Designing a nanobody against ribosomal protein uL23

The starting design is a 112-residue nanobody that sits against large ribosomal subunit protein uL23 from Phycisphaeraceae, using all three CDR loops and part of its framework. All structures and binding effects here are predictions, not experimental findings.

Target sequence: MLDATQIIKRPIITEKTTWEAGSRNRYAFEIHKDATKPQVAASIAKLYGVRVESVATMNRKGEAKRNRYGTTTTPTVKRAIVQLHAEDSIDLY

Starting nanobody: EVQLVESGGGLVQAGGSLRLSCVASGITLGYYPHAWYRQPPGNERDWVATINSKRTEYADSVKGRFTVSRDNAKNTLYLQMNSLEPEDTATYYCWDVRHRIWGQGTLVTVSS

Folding the sequences together gives this model.
């Protein structure tokens, strides 16, 4: 059984995600491939002590890599975008 | 090296109290979220409470009996456990979400 620490792998920190956190109260996370939206919501609430209003999940396709034997593909990465209650925030920095 | 060390566990009679400590080294707790979990014998690890910069959240089973606090001068997270019940028997762990580390755990046994 997956617990919150296994469902939420790490925050995704880029200029775009930082802007969205400050401007829209939306936070991006890499998540377990089998995680569902309700699991993500409950896990974020437990890990960060915040109220979650909505979750969107998406898969990011792996990138092709070349070597002298051919092409390999990196693993697919599952990502979640989490919208927090207006009164809550996560300090990721 | 980043490390969390729990202490304060022991044997206590039902209705009693204990205060657990989690001392951090190699990192500063600050106001970043930290959590307490517990693992009852033979069971999965359960969430107990999380403290962040604004508030503390508790599992329903411990609300009103347990209180989390943080002393940043001592870099220590605390769990005050009151009105202990035999069902609170577990190994208690602190969790650092930023570095994704567990402490080693401290055993709490509540006798009836």
């Amino acid at each position: 059984m997956l617990d919150a620490t296994q469902i939420i792998k790490r925050p995704i920190i880029t200029e775009k995600t930082t802007w969205e956190a400050g401007s829209r109260n939306r936070y991006a996370f890499e998540i377990h491939k089998d995680a569902t939206k309700p699991q993500v919501a409950a896990s974020i609430a437990k890990l960060y002590g915040v109220r979650v209003e909505s979750v969107a999940t998406m898969n990011r396709k792996g990138e092709a890599k070349r070597n002298r034997y051919g092409t390999t593909t990196t693993p697919t990465v599952k990502r979640a975008i989490v919208q927090l209650h207006a009164e809550d925030s996560i300090d990721l920095y | 090296e980043v490390q969390l060390v729990e202490s304060g566990g022991g044997l206590v009679q039902a209705g009693g109290s204990l205060r657990l400590s989690c001392v951090a080294s190699g990192i500063t707790l600050g106001y970043y979220p930290h959590a307490w979990y517990r693992q009852p014998p033979g069971n999965e690890r359960d969430w107990v409470a999380t403290i962040n910069s604004k508030r503390t959240e508790y599992a329903d089973s411990v609300k009103g009996r347990f209180t989390v606090s943080r002393d940043n001068a001592k870099n220590t997270l605390y769990l005050q456990m009151n009105s202990l019940e035999p069902e609170d028997t577990a190994t208690y762990y602190c969790w650092d979400v930023r570095h994704r580390i567990w402490g080693q755990g401290t055993l709490v046994t509540v006798s009836s």

Residues are numbered sequentially along each chain, with no antibody numbering scheme. The binder's P33, W47, T50, N52 and V97 gather around target K46 to G49, where a helix ends in a loop. Binder W95, R100 and W102 meet the target's N-terminal region, while Y32, K54 and R55 reach toward its C-terminal tail. Each design below modifies the baseline, the best design so far, and is compared with it.

The first design makes R100E in CDR3, where the arginine hydrogen bonds to the backbone of target T5, I8 and K9 and rests against K9. The predicted consequence is greatly weakened binding. No reliable pose emerges. Arginine can donate hydrogen bonds to backbone carbonyls, and the shorter, negative glutamate side chain cannot, which probably explains the loss.

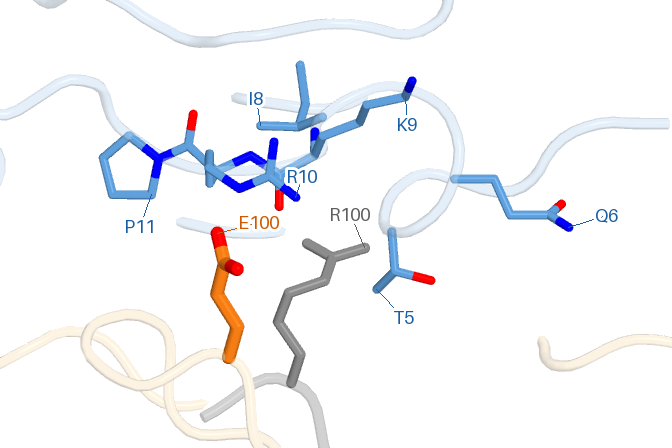
R100E near target T5, I8 and K9, with the old side chain in gray, the new one in orange and target residues in blue. These views use one predicted model apiece and draw its polar contacts as dashes; the description keeps to bonds found in a majority of the models.

P33Y replaces a CDR1 proline that lies against target Y48. Where this substitution is made, predicted affinity falls steeply. The binder has no dependable placement, perhaps because tyrosine is too bulky here or because the loop needs proline's rigidity.

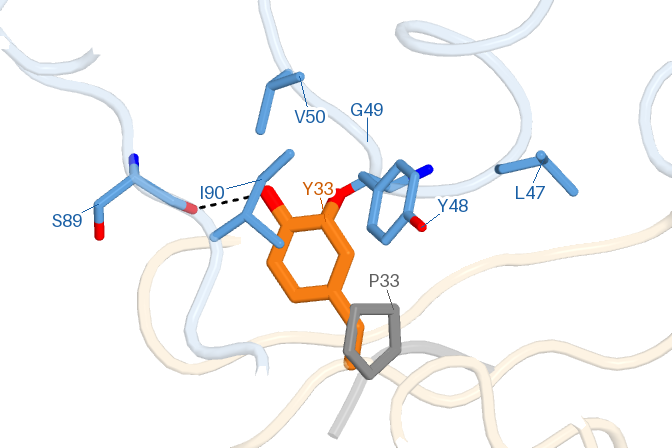
P33Y with target L47, Y48 and G49.

Next come N52Y and V97L together. In CDR2, N52 hydrogen bonds to the backbone of target Y48 and G49, and in CDR3, V97 touches target L47 and Y48. The way I read the prediction, the pair is a large loss for binding. The pose is unresolved. Losing the asparagine's amide or crowding the helix end could be responsible, but the substitutions cannot be separated.

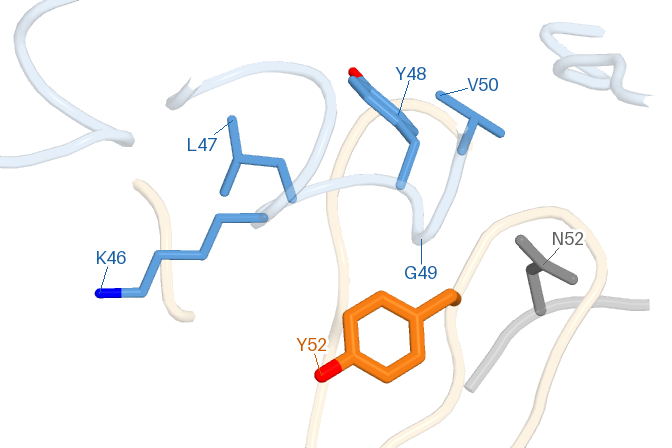
N52Y with target Y48, G49 and V50.

Another design combines V97F, at the valine beside target L47 and Y48, with R100D, at the arginine bonded to the target's N-terminal backbone. As a result, computed affinity decreases sharply. No convincing complex forms. Aspartate has the same shortcoming as glutamate, so the phenylalanine may or may not add to the damage.

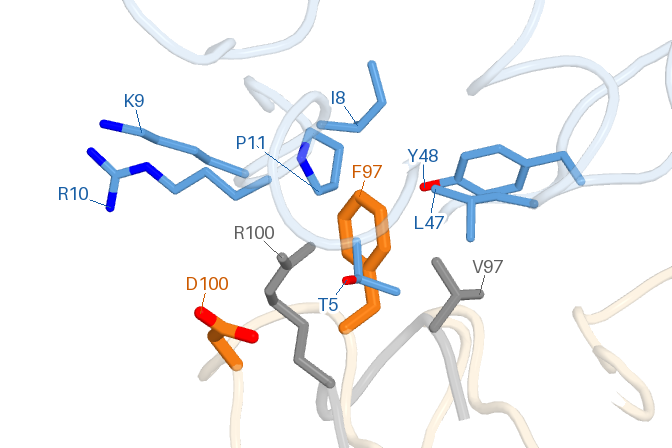
V97F and R100D with target T5, I8, K9, L47 and Y48.

K54E changes a CDR2 lysine that hydrogen bonds to the backbone of target E87, and R100A accompanies it, trimming the arginine at target K9. Our model estimates that they greatly diminish binding. It finds no trustworthy pose. Both remove hydrogen bond donors, and K54E puts acid near acid, so either could be the cause.

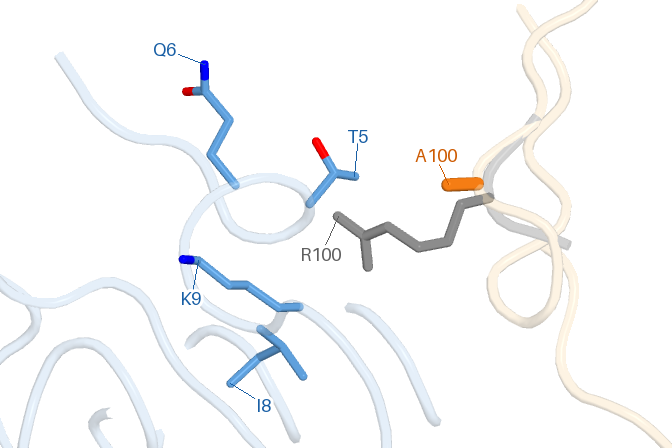
R100A laid onto the earlier design's pose, with target T5, I8 and K9.

T50D and E57A both alter CDR2. T50 hydrogen bonds to the backbone of target K46 and touches Y48 and G49, while E57 leans on target G49. The expected consequence is much weaker binding. The binder cannot be placed reliably. A carboxylate is a poor stand-in for a hydroxyl facing a backbone carbonyl, though the loss of E57's contact may also matter.

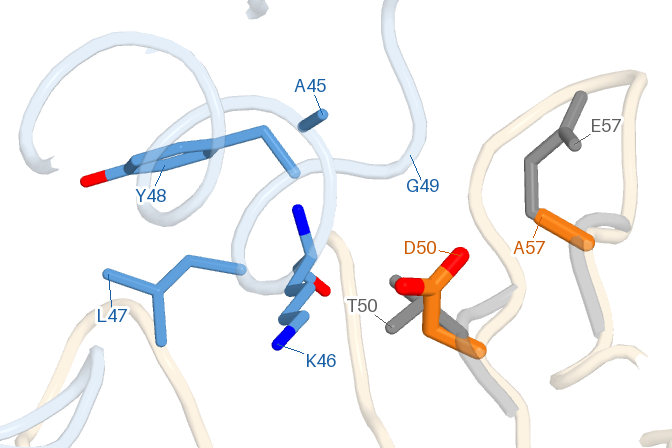
T50D and E57A laid onto the earlier design's pose, with target K46, Y48 and G49.

T50R changes that same threonine at the target's K46 backbone, this time alone. With it, modelled affinity plunges. Again there is no settled pose. Arginine can donate hydrogen bonds, but it is probably too long for this close approach to the helix.

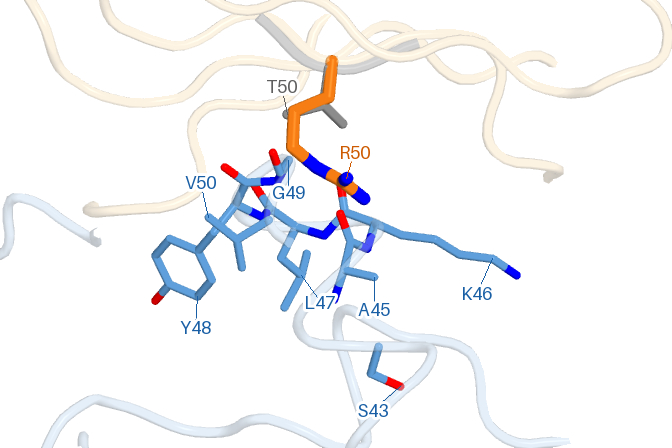
T50R laid onto the earlier design's pose, with target K46, Y48 and G49.

R55P removes a CDR2 arginine that hydrogen bonds to the backbone of target G49 and forms a salt bridge with D88, while sitting near the target's similarly charged R51. As I see it, this is a major predicted loss for binding. The complex is left uncertain. Any relief from repulsion seems outweighed by losing those bonds, and proline may also distort the loop.

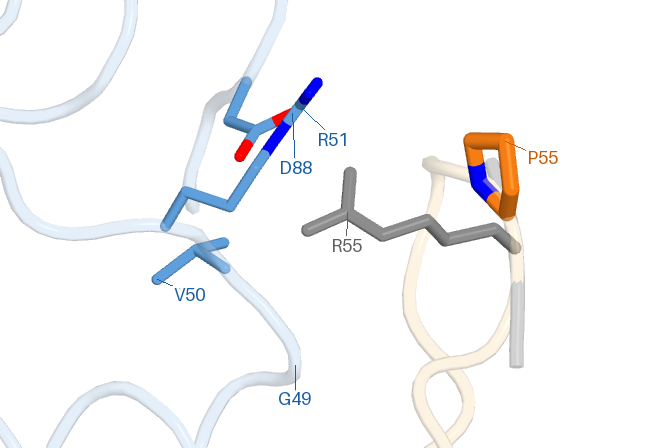
R55P with target G49, R51 and D88.

V97T swaps a methyl for a hydroxyl on the valine touching target L47 and Y48. As a result, predicted affinity increases. Threonine keeps both contacts and adds a hydrogen bond to the target's L47 backbone. Carbonyls at the end of a helix often lack partners, and threonine likely supplies one while retaining valine's shape. This design becomes the baseline.

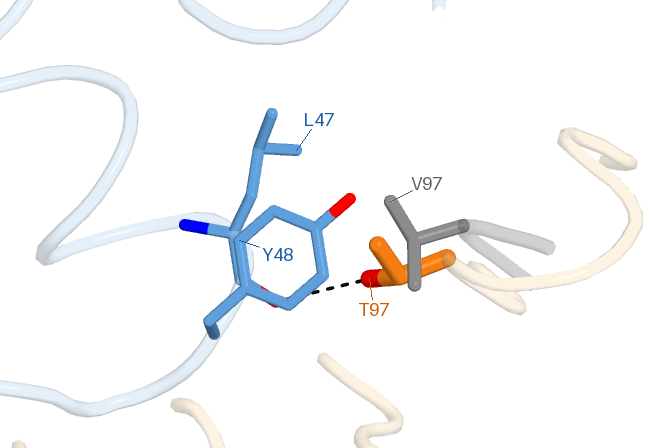
V97T with target L47 and Y48.

P33I puts a branched hydrophobic residue in place of the proline against target Y48. The model estimates that it diminishes binding. Isoleucine still touches Y48, so the contacts do not explain the decline, though proline's compact, rigid ring may fit better. The baseline keeps P33.

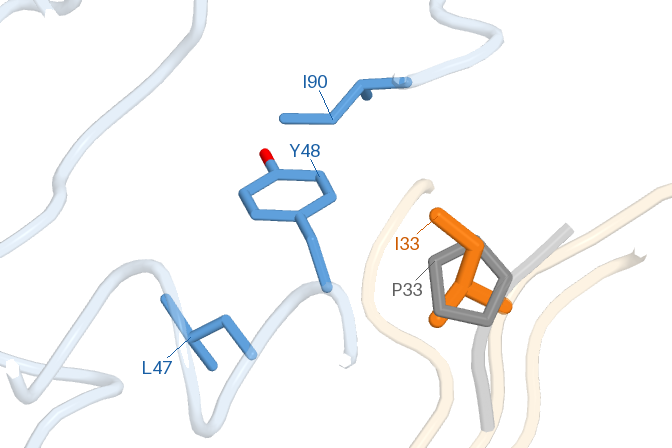
P33I with target L47, Y48 and I90.

Y32Q changes the neighboring CDR1 residue. This tyrosine touches target D91 and L92 in the starting design but has no consistent contact in the current baseline. The predicted consequence is strengthened binding. Glutamine only grazes target D91 and Y93, too little to explain the gain, although a flexible polar side chain may suit the acidic tail. Q32 joins T97 in the baseline.

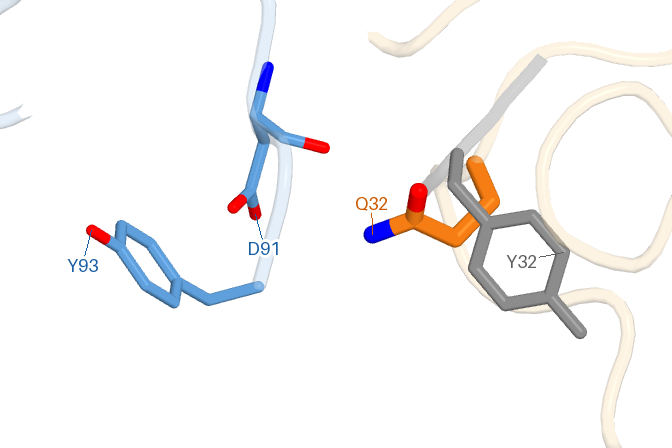
Y32Q with target D91 and Y93.

P33F and R100I then replace the proline on target Y48 and the arginine bonded to target T5, I8 and K9. Where both are made, computed affinity drops a long way. No credible pose remains. Phenylalanine has much of tyrosine's bulk and isoleucine's side chain cannot hydrogen bond, so both are plausible culprits.

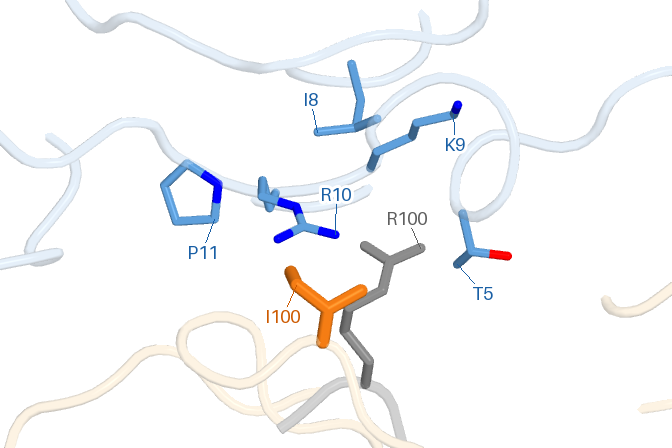
R100I with target T5, I8 and K9.

P33A shrinks the residue against target Y48, and in the same design T97V takes away the hydroxyl bonded to the target's L47 backbone. To my eye, the prediction is a heavy loss for binding. A33 still touches Y48, V97 still touches L47 and Y48, and binder Q32 gains a hydrogen bond to the target's Y93 backbone. That apparently cannot offset the missing bond to L47, the missing proline, or both.

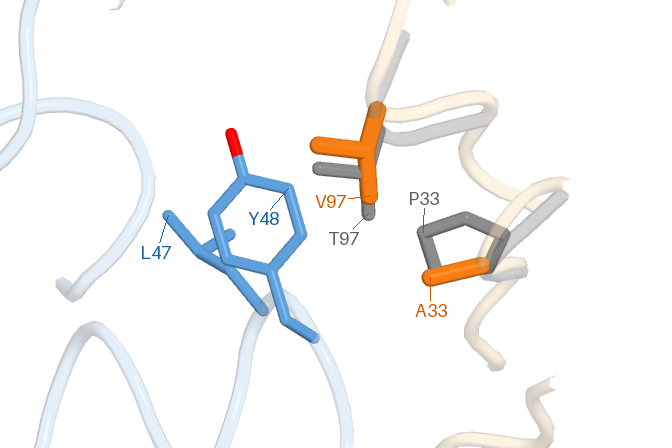
T97V and P33A with target L47 and Y48.

T97V by itself removes the bond to target L47 and leaves the proline in place. As a result, expected affinity decreases greatly. The pose becomes unreliable, suggesting that the hydroxyl is an important anchor, especially now that Q32 is present. The baseline retains T97.

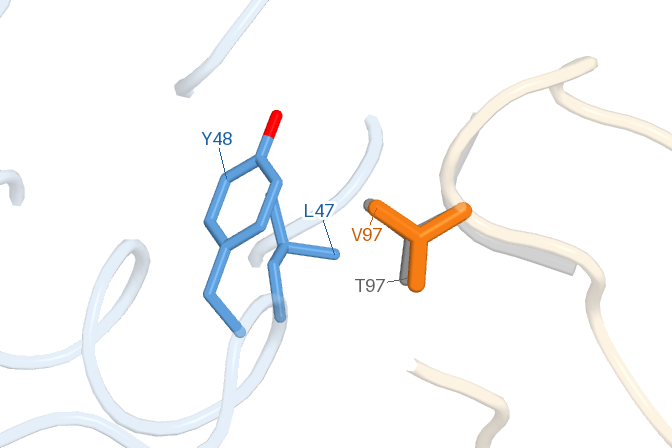
T97V with target L47 and Y48.

Y31D changes a CDR1 tyrosine with no consistent target contact, and E57D shortens the glutamate resting on target G49. Our model estimates that together they boost binding. D31 has no lasting contact either, and D57 just brushes target A45 and G49. Elsewhere, binder Y37 now meets target T5, binder R45 forms a salt bridge with target D3, and binder T50 loses touch with G49. A small shift toward the framework may account for the gain, but neither substitution can claim it alone. Both enter the baseline.

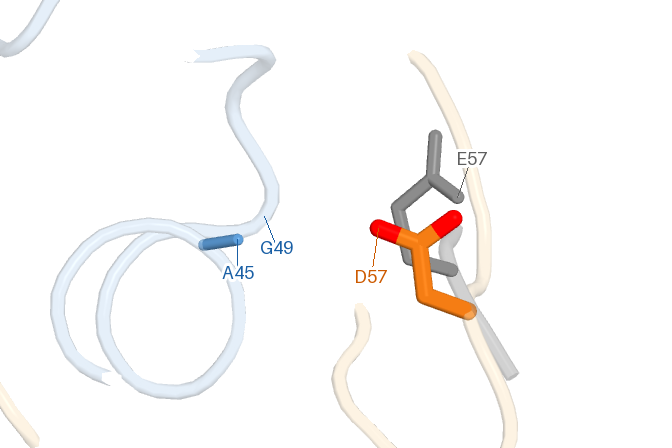
E57D with target A45 and G49.

H34N replaces a CDR1 histidine with no regular target contact, while D57L replaces the aspartate skimming target A45 and G49. The modelled consequence is stronger binding. N34 still has no steady partner, but L57 settles against G49. Glycine leaves its backbone exposed, which a nonpolar side chain can plausibly cover more easily than a charged one, though H34N could contribute indirectly. Both are kept.

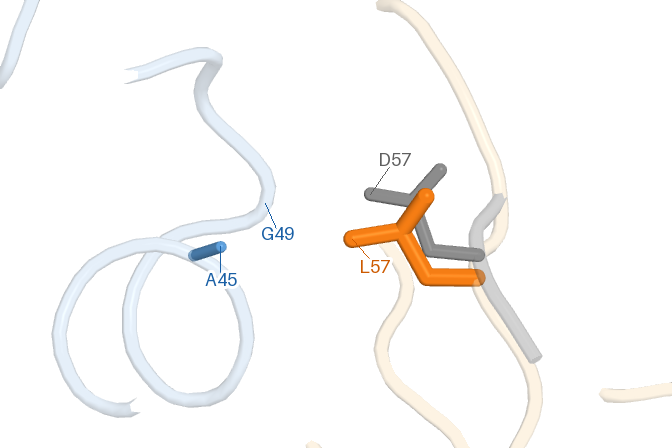
D57L with target A45 and G49.

That design is the best overall, carrying Y31D, Y32Q, H34N, E57L and V97T relative to the start. It is predicted to bind far better, with a confidently modelled interface. Binder Q32 now hydrogen bonds to target D91, and binder E44 and R98 bond to the backbone of target M1 and Y93, respectively. The R45 salt bridge no longer appears.

Final nanobody: EVQLVESGGGLVQAGGSLRLSCVASGITLGDQPNAWYRQPPGNERDWVATINSKRTLYADSVKGRFTVSRDNAKNTLYLQMNSLEPEDTATYYCWDTRHRIWGQGTLVTVSS

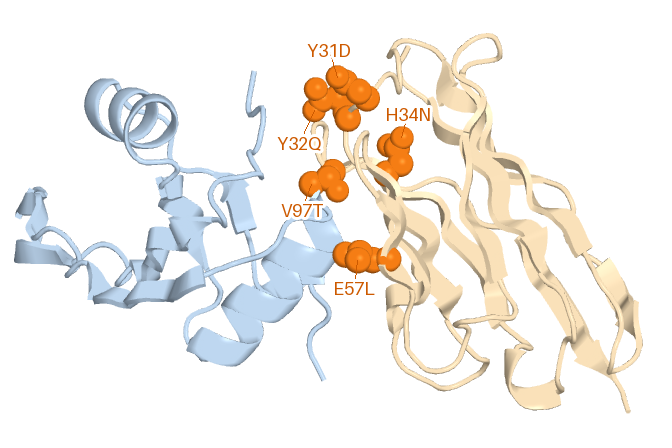
The whole final complex, with the target in pale blue, the binder in pale orange and side chains that differ from the start as orange spheres.

For this target, the predictions favor a binder that hydrogen bonds to exposed backbone, particularly from K46 to G49. Compact polar side chains do this at binder T50, N52 and T97, with the clearest evidence at 97. Long, positive side chains serve on either side: R100 at target T5, I8 and K9, and R55 at target G49 and D88, perhaps helped by K54 at E87. Proline at 33 suits target Y48, and glutamine at 32 suits the tail. Leucine at 57 covers target G49, though it is only tested with another substitution. Binder W47, W95 and W102 provide aromatic packing throughout but are never varied.

The predictions argue against enlarging positions 33 or 50, putting proline at 55, removing the hydroxyl at 97, or giving up the arginine at 100, a change found only in designs expected to bind far more weakly.